Designing a minibinder for a DUF7352 protein from Micrococcaceae

The target, a DUF7352 domain-containing protein or possibly one domain of it: MNRRIYRYELKVNDQAHEIPSGKIVHFTEYRNKHITHEHDRVEVWVEAQLDGDTWRAKTMGNQRVQVFGTGQRIPENAEHIASCLADRLVWHLYRFPEPPAGANQC

The 76-residue starting binder: NLPKYYYRYTLWVYDEKKESPVKVEMSKGERENREKAVEIARKLVAEGKEIQILVAKVRRSTGEVVGRSVLGAEDV

Predicted starting complex, target first:
Amino acid sequence: MNRRIYRYELKVNDQAHEIPSGKIVHFTEYRNKHITHEHDRVEVWVEAQLDGDTWRAKTMGNQRVQVFGTGQRIPENAEHIASCLADRLVWHLYRFPEPPAGANQC
Amino acid sequence: NLPKYYYRYTLWVYDEKKESPVKVEMSKGERENREKAVEIARKLVAEGKEIQILVAKVRRSTGEVVGRSVLGAEDV
Repeated sequence: MNRRIYRYELKVNDQAHEIPSGKIVHFTEYRNKHITHEHDRVEVWVEAQLDGDTWRAKTMGNQRVQVFGTGQRIPENAEHIASCLADRLVWHLYRFPEPPAGANQC
Repeated sequence: NLPKYYYRYTLWVYDEKKESPVKVEMSKGERENREKAVEIARKLVAEGKEIQILVAKVRRSTGEVVGRSVLGAEDV
């Protein structure tokens, strides 16, 4: 039972993202935006369960999330996880439903 | 004539400078083709980089994800 917190950079766009499964413990603006000039990014901090000591180890699953701006239509089946302030904008992180148990074989 | 399901592949690579994973940009064809996604990941592993491939099984008729799995370097 090996848990690590990693930061997953997400582009703020109209696309859902697949990230490792785990507790989402923080959602914030991209920490290096002032260096990279990447204004359309946020970070999701995931407490991921790994089968080893480093990020190179496989995660025990994945989840699907999407970032919405204030006023955007939210899909009916999505669950709000967190919101963050980034300079002049507010972003909202939502998670889509998990598939049924036992559907994790691909 | 299309299969009921298709697979979607999301490739993450660890960026040492950013100290965080970054999603590898892939075309729709690459994101939906295991061989192409694995080929891209294998090249990164050969460069000594750490990767994770997040796999989603998608029901074509609804767009619902009905299954998930993960591939690591040992799987490419």

The site spans the target's strand residues Tyr6 to Glu9, His17 to Pro20 and Asn62 to Arg64, plus a loop carrying Trp55 and Lys58. The binder meets it with four strands and their loops. Nothing here is measured in a lab: every structure and every outcome comes from computation. Each design is compared with the reference, the best so far, which is initially the starting binder.

Q: What does I51T/R68K, in binder strands 3 and 4, do?

A: Predicted affinity falls sharply, and no reliable pose emerges. Arg68 forms salt bridges with target Glu18 and Glu98, which lysine may not reproduce despite its charge. Ile51 only grazes the target, but threonine could unsettle its strand.

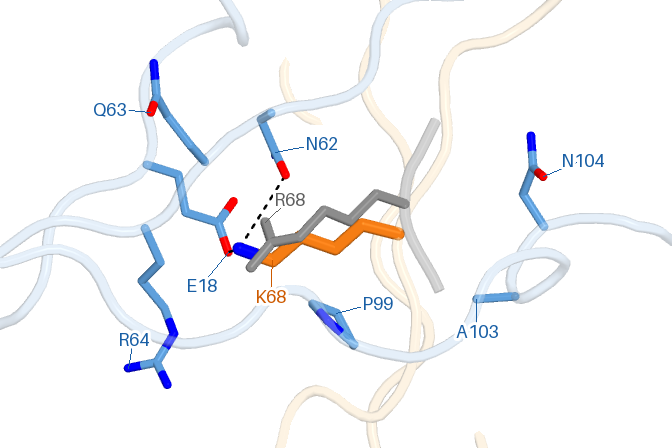
R68K near target Glu18, Asn62 and Pro99, with the old side chain gray, the new one orange and target residues blue. Dashes in these pictures mark polar contacts in a single prediction; the discussion ignores those that don't recur across predictions.

Q: How does R68K fare within E50M/R68K/D75G?

A: Predicted binding is much weaker, with the pose uncertain. In the reference, binder Glu50 hydrogen-bonds to the backbone of target Arg56, and binder Asp75 pairs with target Lys58. Both acids go, so Lys68 cannot be singled out.

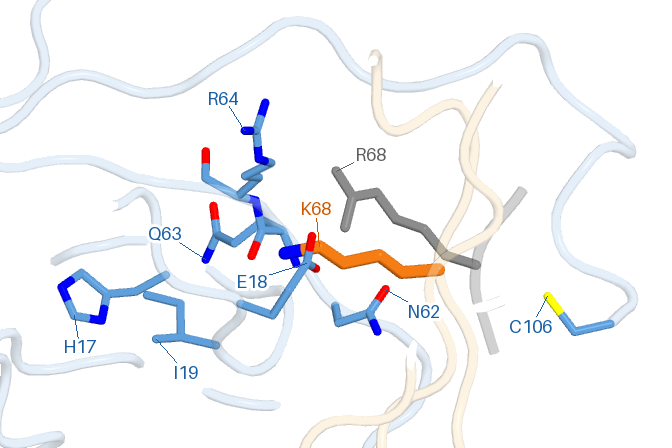
R68K, overlaid on the reference pose, near target Glu18, Asn62 and Arg64.

Q: What about Y14F/V55I, in strands 1 and 3?

A: It underperforms badly in silico. Binder Phe14 still lies against target Tyr6 and Trp55, and Ile55 keeps the backbone hydrogen bond to target Asn62. Binder Val70 leaves target Lys58, but such small shifts hardly explain the drop.

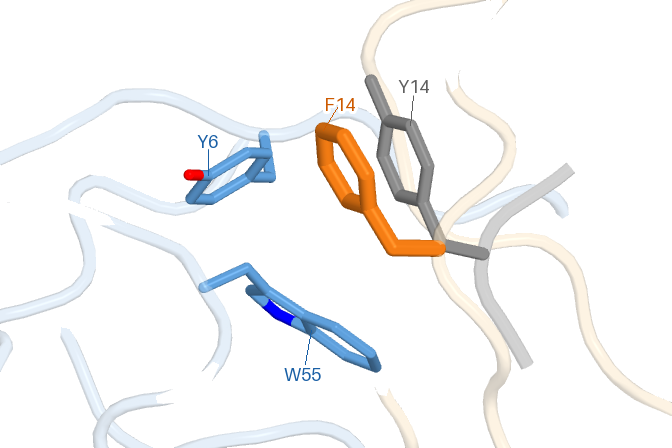
Y14F beside target Tyr6 and Trp55.

Q: How does Q52L/L54D/L71M, in strand 3 and a loop, compare?

A: It is predicted to bind worse, in a shifted pose. Leucine cannot make Gln52's hydrogen bonds to the backbone of target Trp55 and Ala57. Asp54 gives up Leu54's packing on target Glu18, Ile19 and Pro20, plausibly because a short acid suits that largely nonpolar patch poorly. Met71 makes no lasting contact.

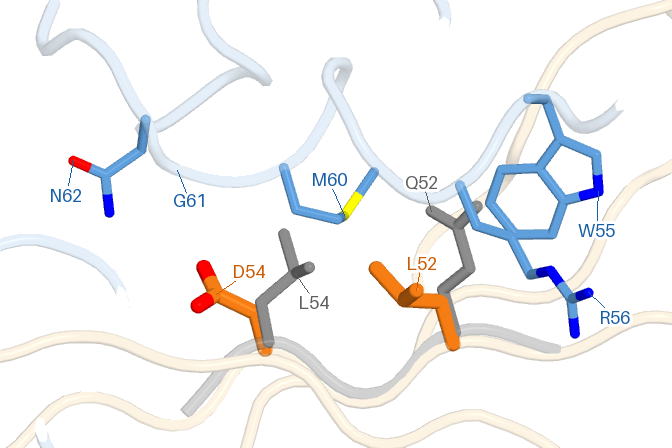
Q52L/L54D, with the old binder overlaid on the new pose, near target Trp55, Met60 and Asn62.

Q: What follows from V66F/R68M, both in strand 4?

A: The pair is expected to reduce affinity. Met68 rests on target Asn62, Gln63 and Arg64 but cannot form arginine's salt bridges, while Phe66 only brushes target Pro99. Lost charge pairing may matter in this pose.

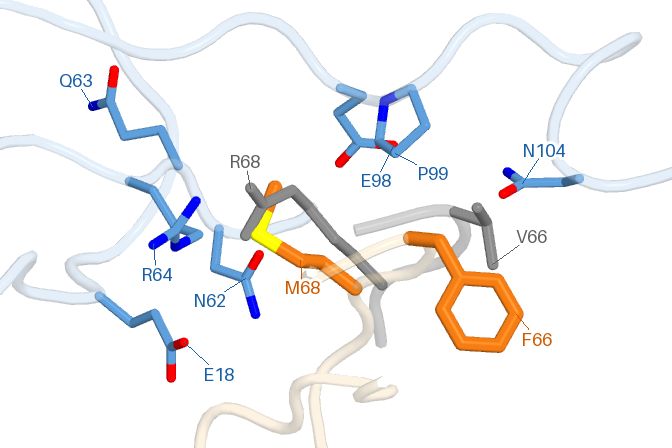
V66F/R68M near target Glu18, Arg64, Glu98 and Pro99.

Q: And V22T/Q52K, in strands 2 and 3?

A: Predicted affinity drops steeply, leaving no dependable pose. Val22 has no stable target contact to lose. Lysine replaces Gln52's hydrogen-bonding amide with a positive charge near target Arg56 and Lys58, a possible source of repulsion.

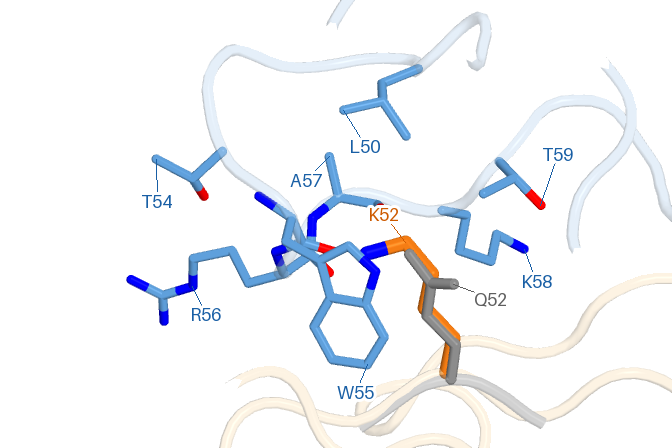
Q52K, overlaid on the reference pose, near target Trp55, Arg56 and Lys58.

Q: What happens with the strand 3 neighbours L54M/V55E?

A: The design is predicted to bind far worse, and its placement is unclear. Methionine keeps position 54 nonpolar. Glutamate favors strands less than valine and might disturb the backbone bond to target Asn62, though the edits are not separated.

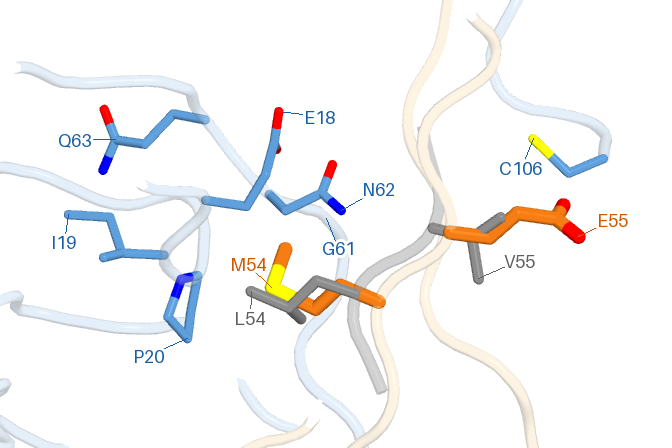
L54M/V55E, overlaid on the reference pose, near target Ile19, Pro20 and Asn62.

Q: What do the rings of S20H/Q52W bring to strands 2 and 3?

A: Predicted binding weakens greatly, with no trustworthy pose. Ser20 sits against target Arg7, and Gln52 bonds to the backbone of the target's Trp55 loop. Either larger side chain could crowd this arrangement.

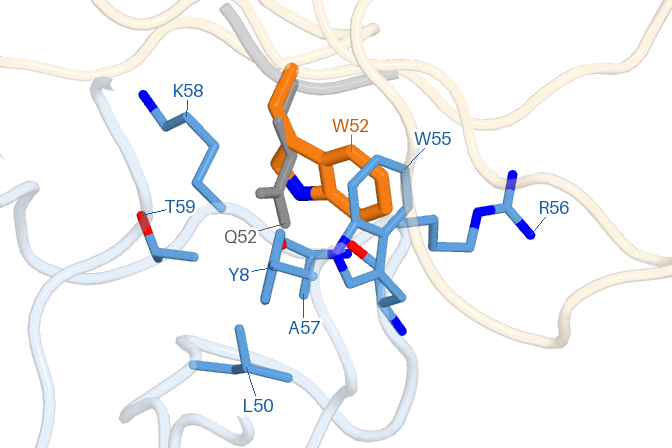
Q52W, overlaid on the reference pose, near target Tyr8, Trp55 and Ala57.

Q: What does S20I do alone?

A: It is expected to reduce affinity severely, and the binder finds no convincing pose. As strand 2 lies in this reference, there may be little room for a branched side chain beside target Arg7.

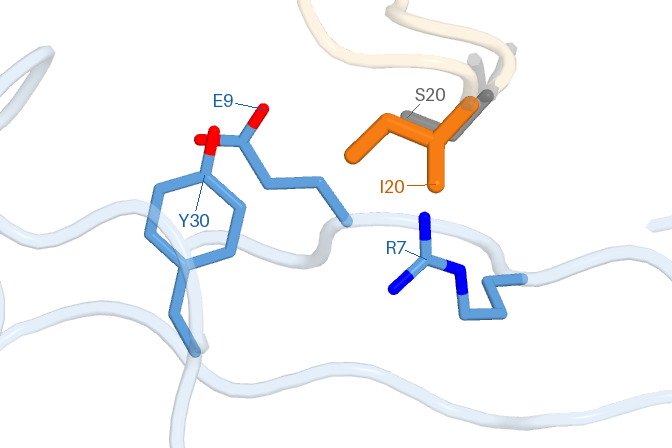
S20I near target Arg7, Glu9 and Tyr30.

Q: How does L54F/D75E, in strand 3 and the tail, fare?

A: It underperforms heavily in silico, without a settled pose. Phenylalanine may be too bulky for Leu54's place against target Ile19 and Pro20. Alternatively, the longer Glu75 may misalign the salt bridge to target Lys58.

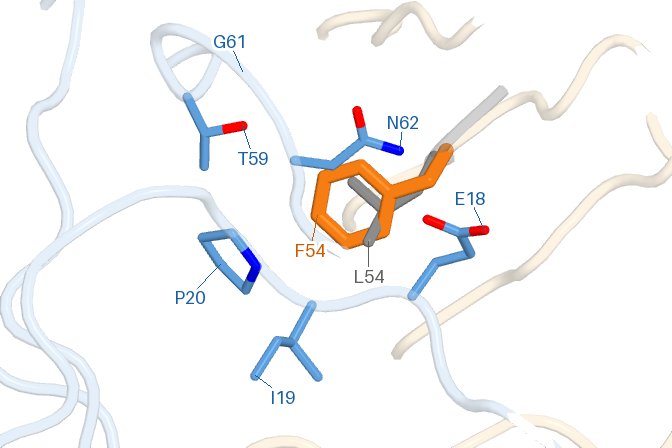
L54F near target Glu18, Ile19, Pro20 and Asn62.

Q: What about K57V, in strand 3?

A: Predicted affinity falls a long way, and the pose becomes unreliable. Binder Lys57 only skims target Cys106, so its contacts offer no explanation.

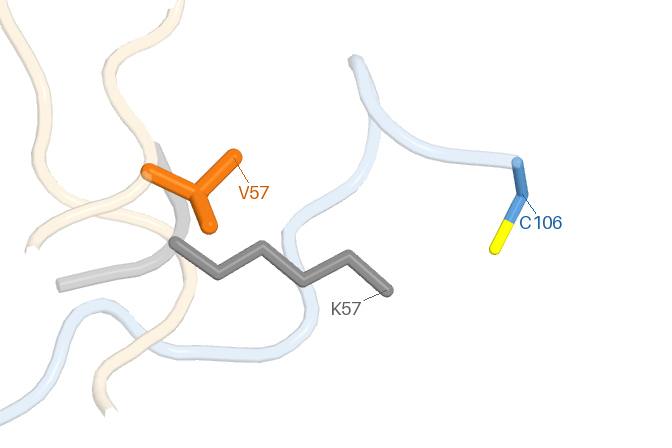
K57V near target Cys106.

Q: And E19I, in strand 2?

A: Predicted binding is far weaker, with no clear pose. Binder Glu19 hydrogen-bonds to target Arg7 through its backbone, which isoleucine could also do. The acid's attraction to that arginine may be what is missed.

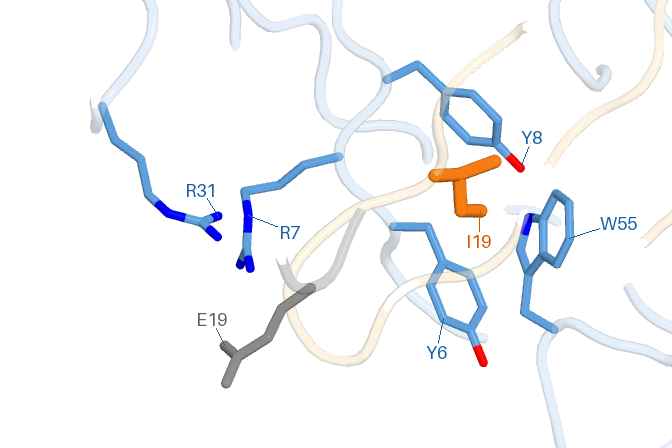
E19I, overlaid on the reference pose, near target Tyr6, Arg7 and Tyr8.

Q: What comes of E50L/V55Y/G72K, in strand 3 and a loop?

A: The design is predicted to bind much worse and cannot be placed reliably. Leucine cannot make Glu50's hydrogen bond to target Arg56, tyrosine adds bulk where the binder meets target Asn62, and Lys72 puts like charge near target Lys58. Any of these could contribute.

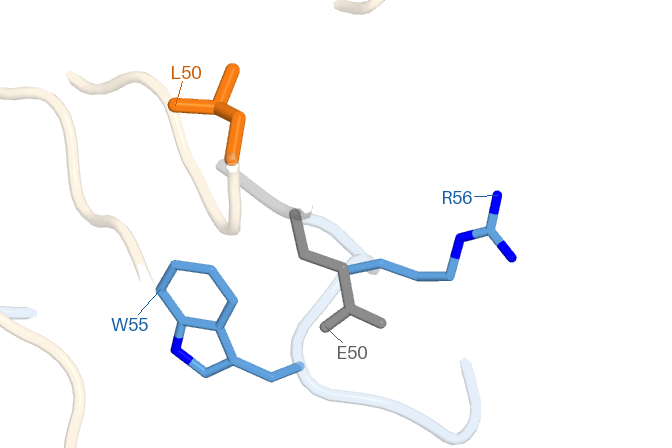
E50L, overlaid on the reference pose, near target Trp55 and Arg56.

Q: How does P21F/L71F, in strand 2 and a loop, compare?

A: Predicted affinity rises, and this design becomes the reference. Phe21 packs against target Tyr6 and Tyr8 and pairs backbone to backbone with target Arg7 and Glu9. Proline lacks the amide hydrogen that full strand pairing needs, so its removal is the likely cause, though not isolated. Phe71 merely grazes target Trp55. Binder Gln52 now hydrogen-bonds to target Tyr8.

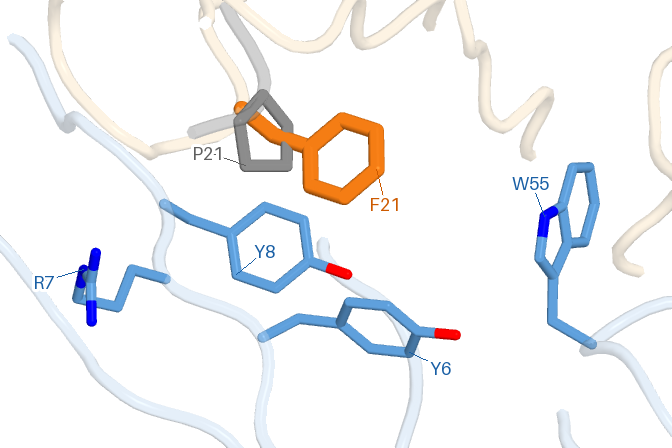
P21F beside target Tyr6, Arg7, Tyr8 and Trp55.

Q: What does A56L add in strand 3?

A: Predicted affinity is essentially unchanged. Leucine reaches target Glu18, but binder Gln52 and Val70 lose their packing on target Trp55, perhaps offsetting it. The reference stays.

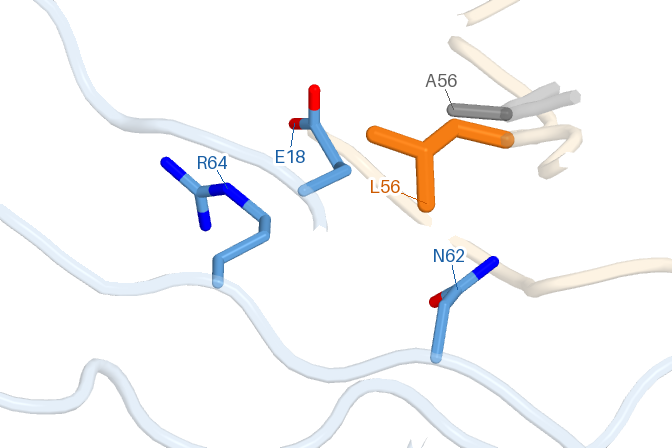
A56L near target Glu18, Asn62 and Arg64.

Q: What about R34Y, in a binder helix?

A: It performs about the same in silico and is not kept. Arg34 scarcely reaches target Cys106, and tyrosine makes no regular contact, as expected of a peripheral position.

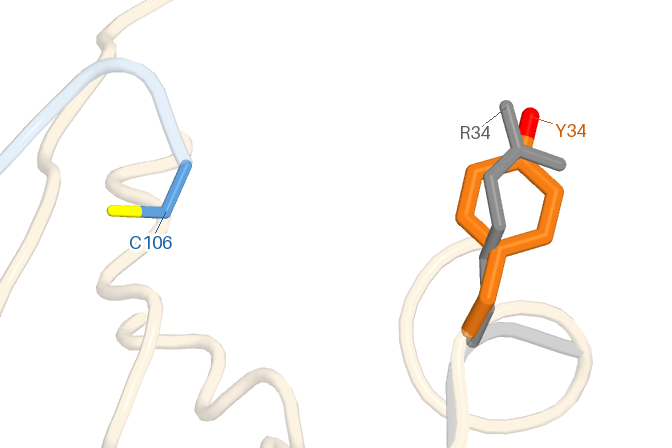
R34Y near target Cys106.

Q: What does S20I do in the present reference?

A: It is expected to enhance affinity and is carried forward. The pose shifts, and Ile20 spreads over target Arg7, Tyr8, Glu9, Tyr30 and Glu43, although binder Glu19 loses a salt bridge to target Arg7. The same edit fared very poorly beside Pro21, so the new strand pairing probably positions isoleucine to cover the tyrosines and the nonpolar stems of the charged residues.

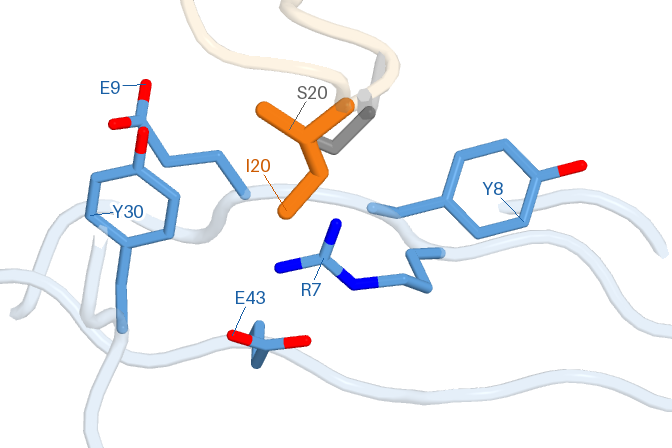
S20I among target Arg7, Tyr8, Glu9, Tyr30 and Glu43.

Q: And S69T, in strand 4?

A: Predicted binding stays about level, so the reference stands. Ser69 now only brushes target Gly61 and Asn62, and threonine makes no consistent contact.

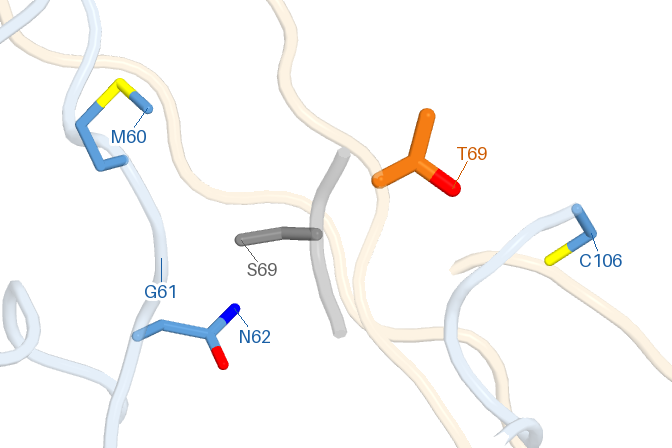
S69T near target Met60, Gly61 and Asn62.

Q: What does L54M/R68L/F71L do?

A: It is predicted to bind better and becomes the reference, in a shifted pose. Met54 covers much the same patch as leucine. Leu68 trades a salt bridge with target Glu98 for packing on target Asn62, Arg64 and Pro99, and binder Ser69 regains its backbone bond to target Asn62. Arg68 had already lost its pairing with target Glu18, which may make it more dispensable than before. Leu71 restores the starting residue. No edit is isolated.

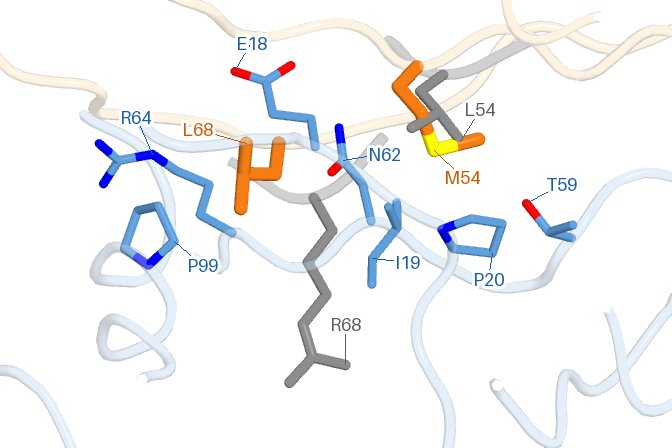
L54M/R68L near target Ile19, Pro20, Asn62, Arg64 and Pro99.

That design is the best overall. It carries S20I/P21F/L54M/R68L, has a confidently modelled interface and is predicted to bind far better than the start.

Its sequence: NLPKYYYRYTLWVYDEKKEIFVKVEMSKGERENREKAVEIARKLVAEGKEIQIMVAKVRRSTGEVVGLSVLGAEDV

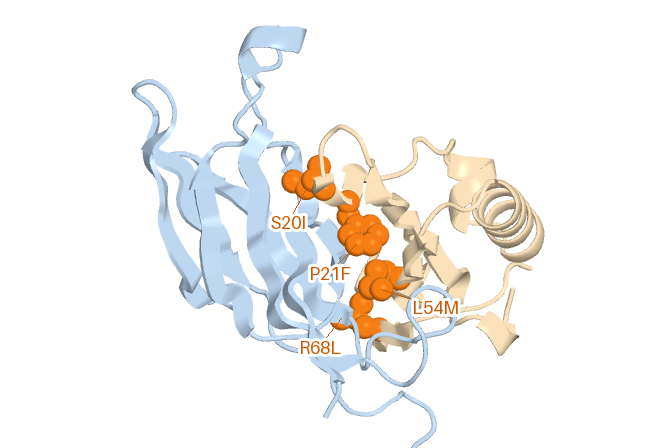
The final complex, with the target pale blue, the binder pale orange and side chains that differ from the start as orange spheres.

The predictions favor a binder that pairs its backbone with target Arg7 to Glu9. That points to phenylalanine rather than proline at binder position 21, against target Tyr6 and Tyr8, and, with that pairing in place, isoleucine at 20. They favor a flexible or branched nonpolar side chain at 54, methionine or leucine, over target Ile19 and Pro20, with binder Val55 and Ser69 bonding to target Asn62. Leucine suits position 68 in the final pose, although replacing its arginine accompanied losses in the starting one.

They also favor keeping binder Glu19 and Gln52. Throughout the comparison of start and finish, binder Trp12 lies on target Tyr8 and Ile19, while binder Arg8, Lys18 and Glu74 pair with target Glu18, Glu9 and Lys58 respectively, though none of these was edited. The predictions argue against E19I and K57V, at least in the starting design, and, less firmly because the edits came in groups, against charge or aromatic bulk at 52, 54 and 55.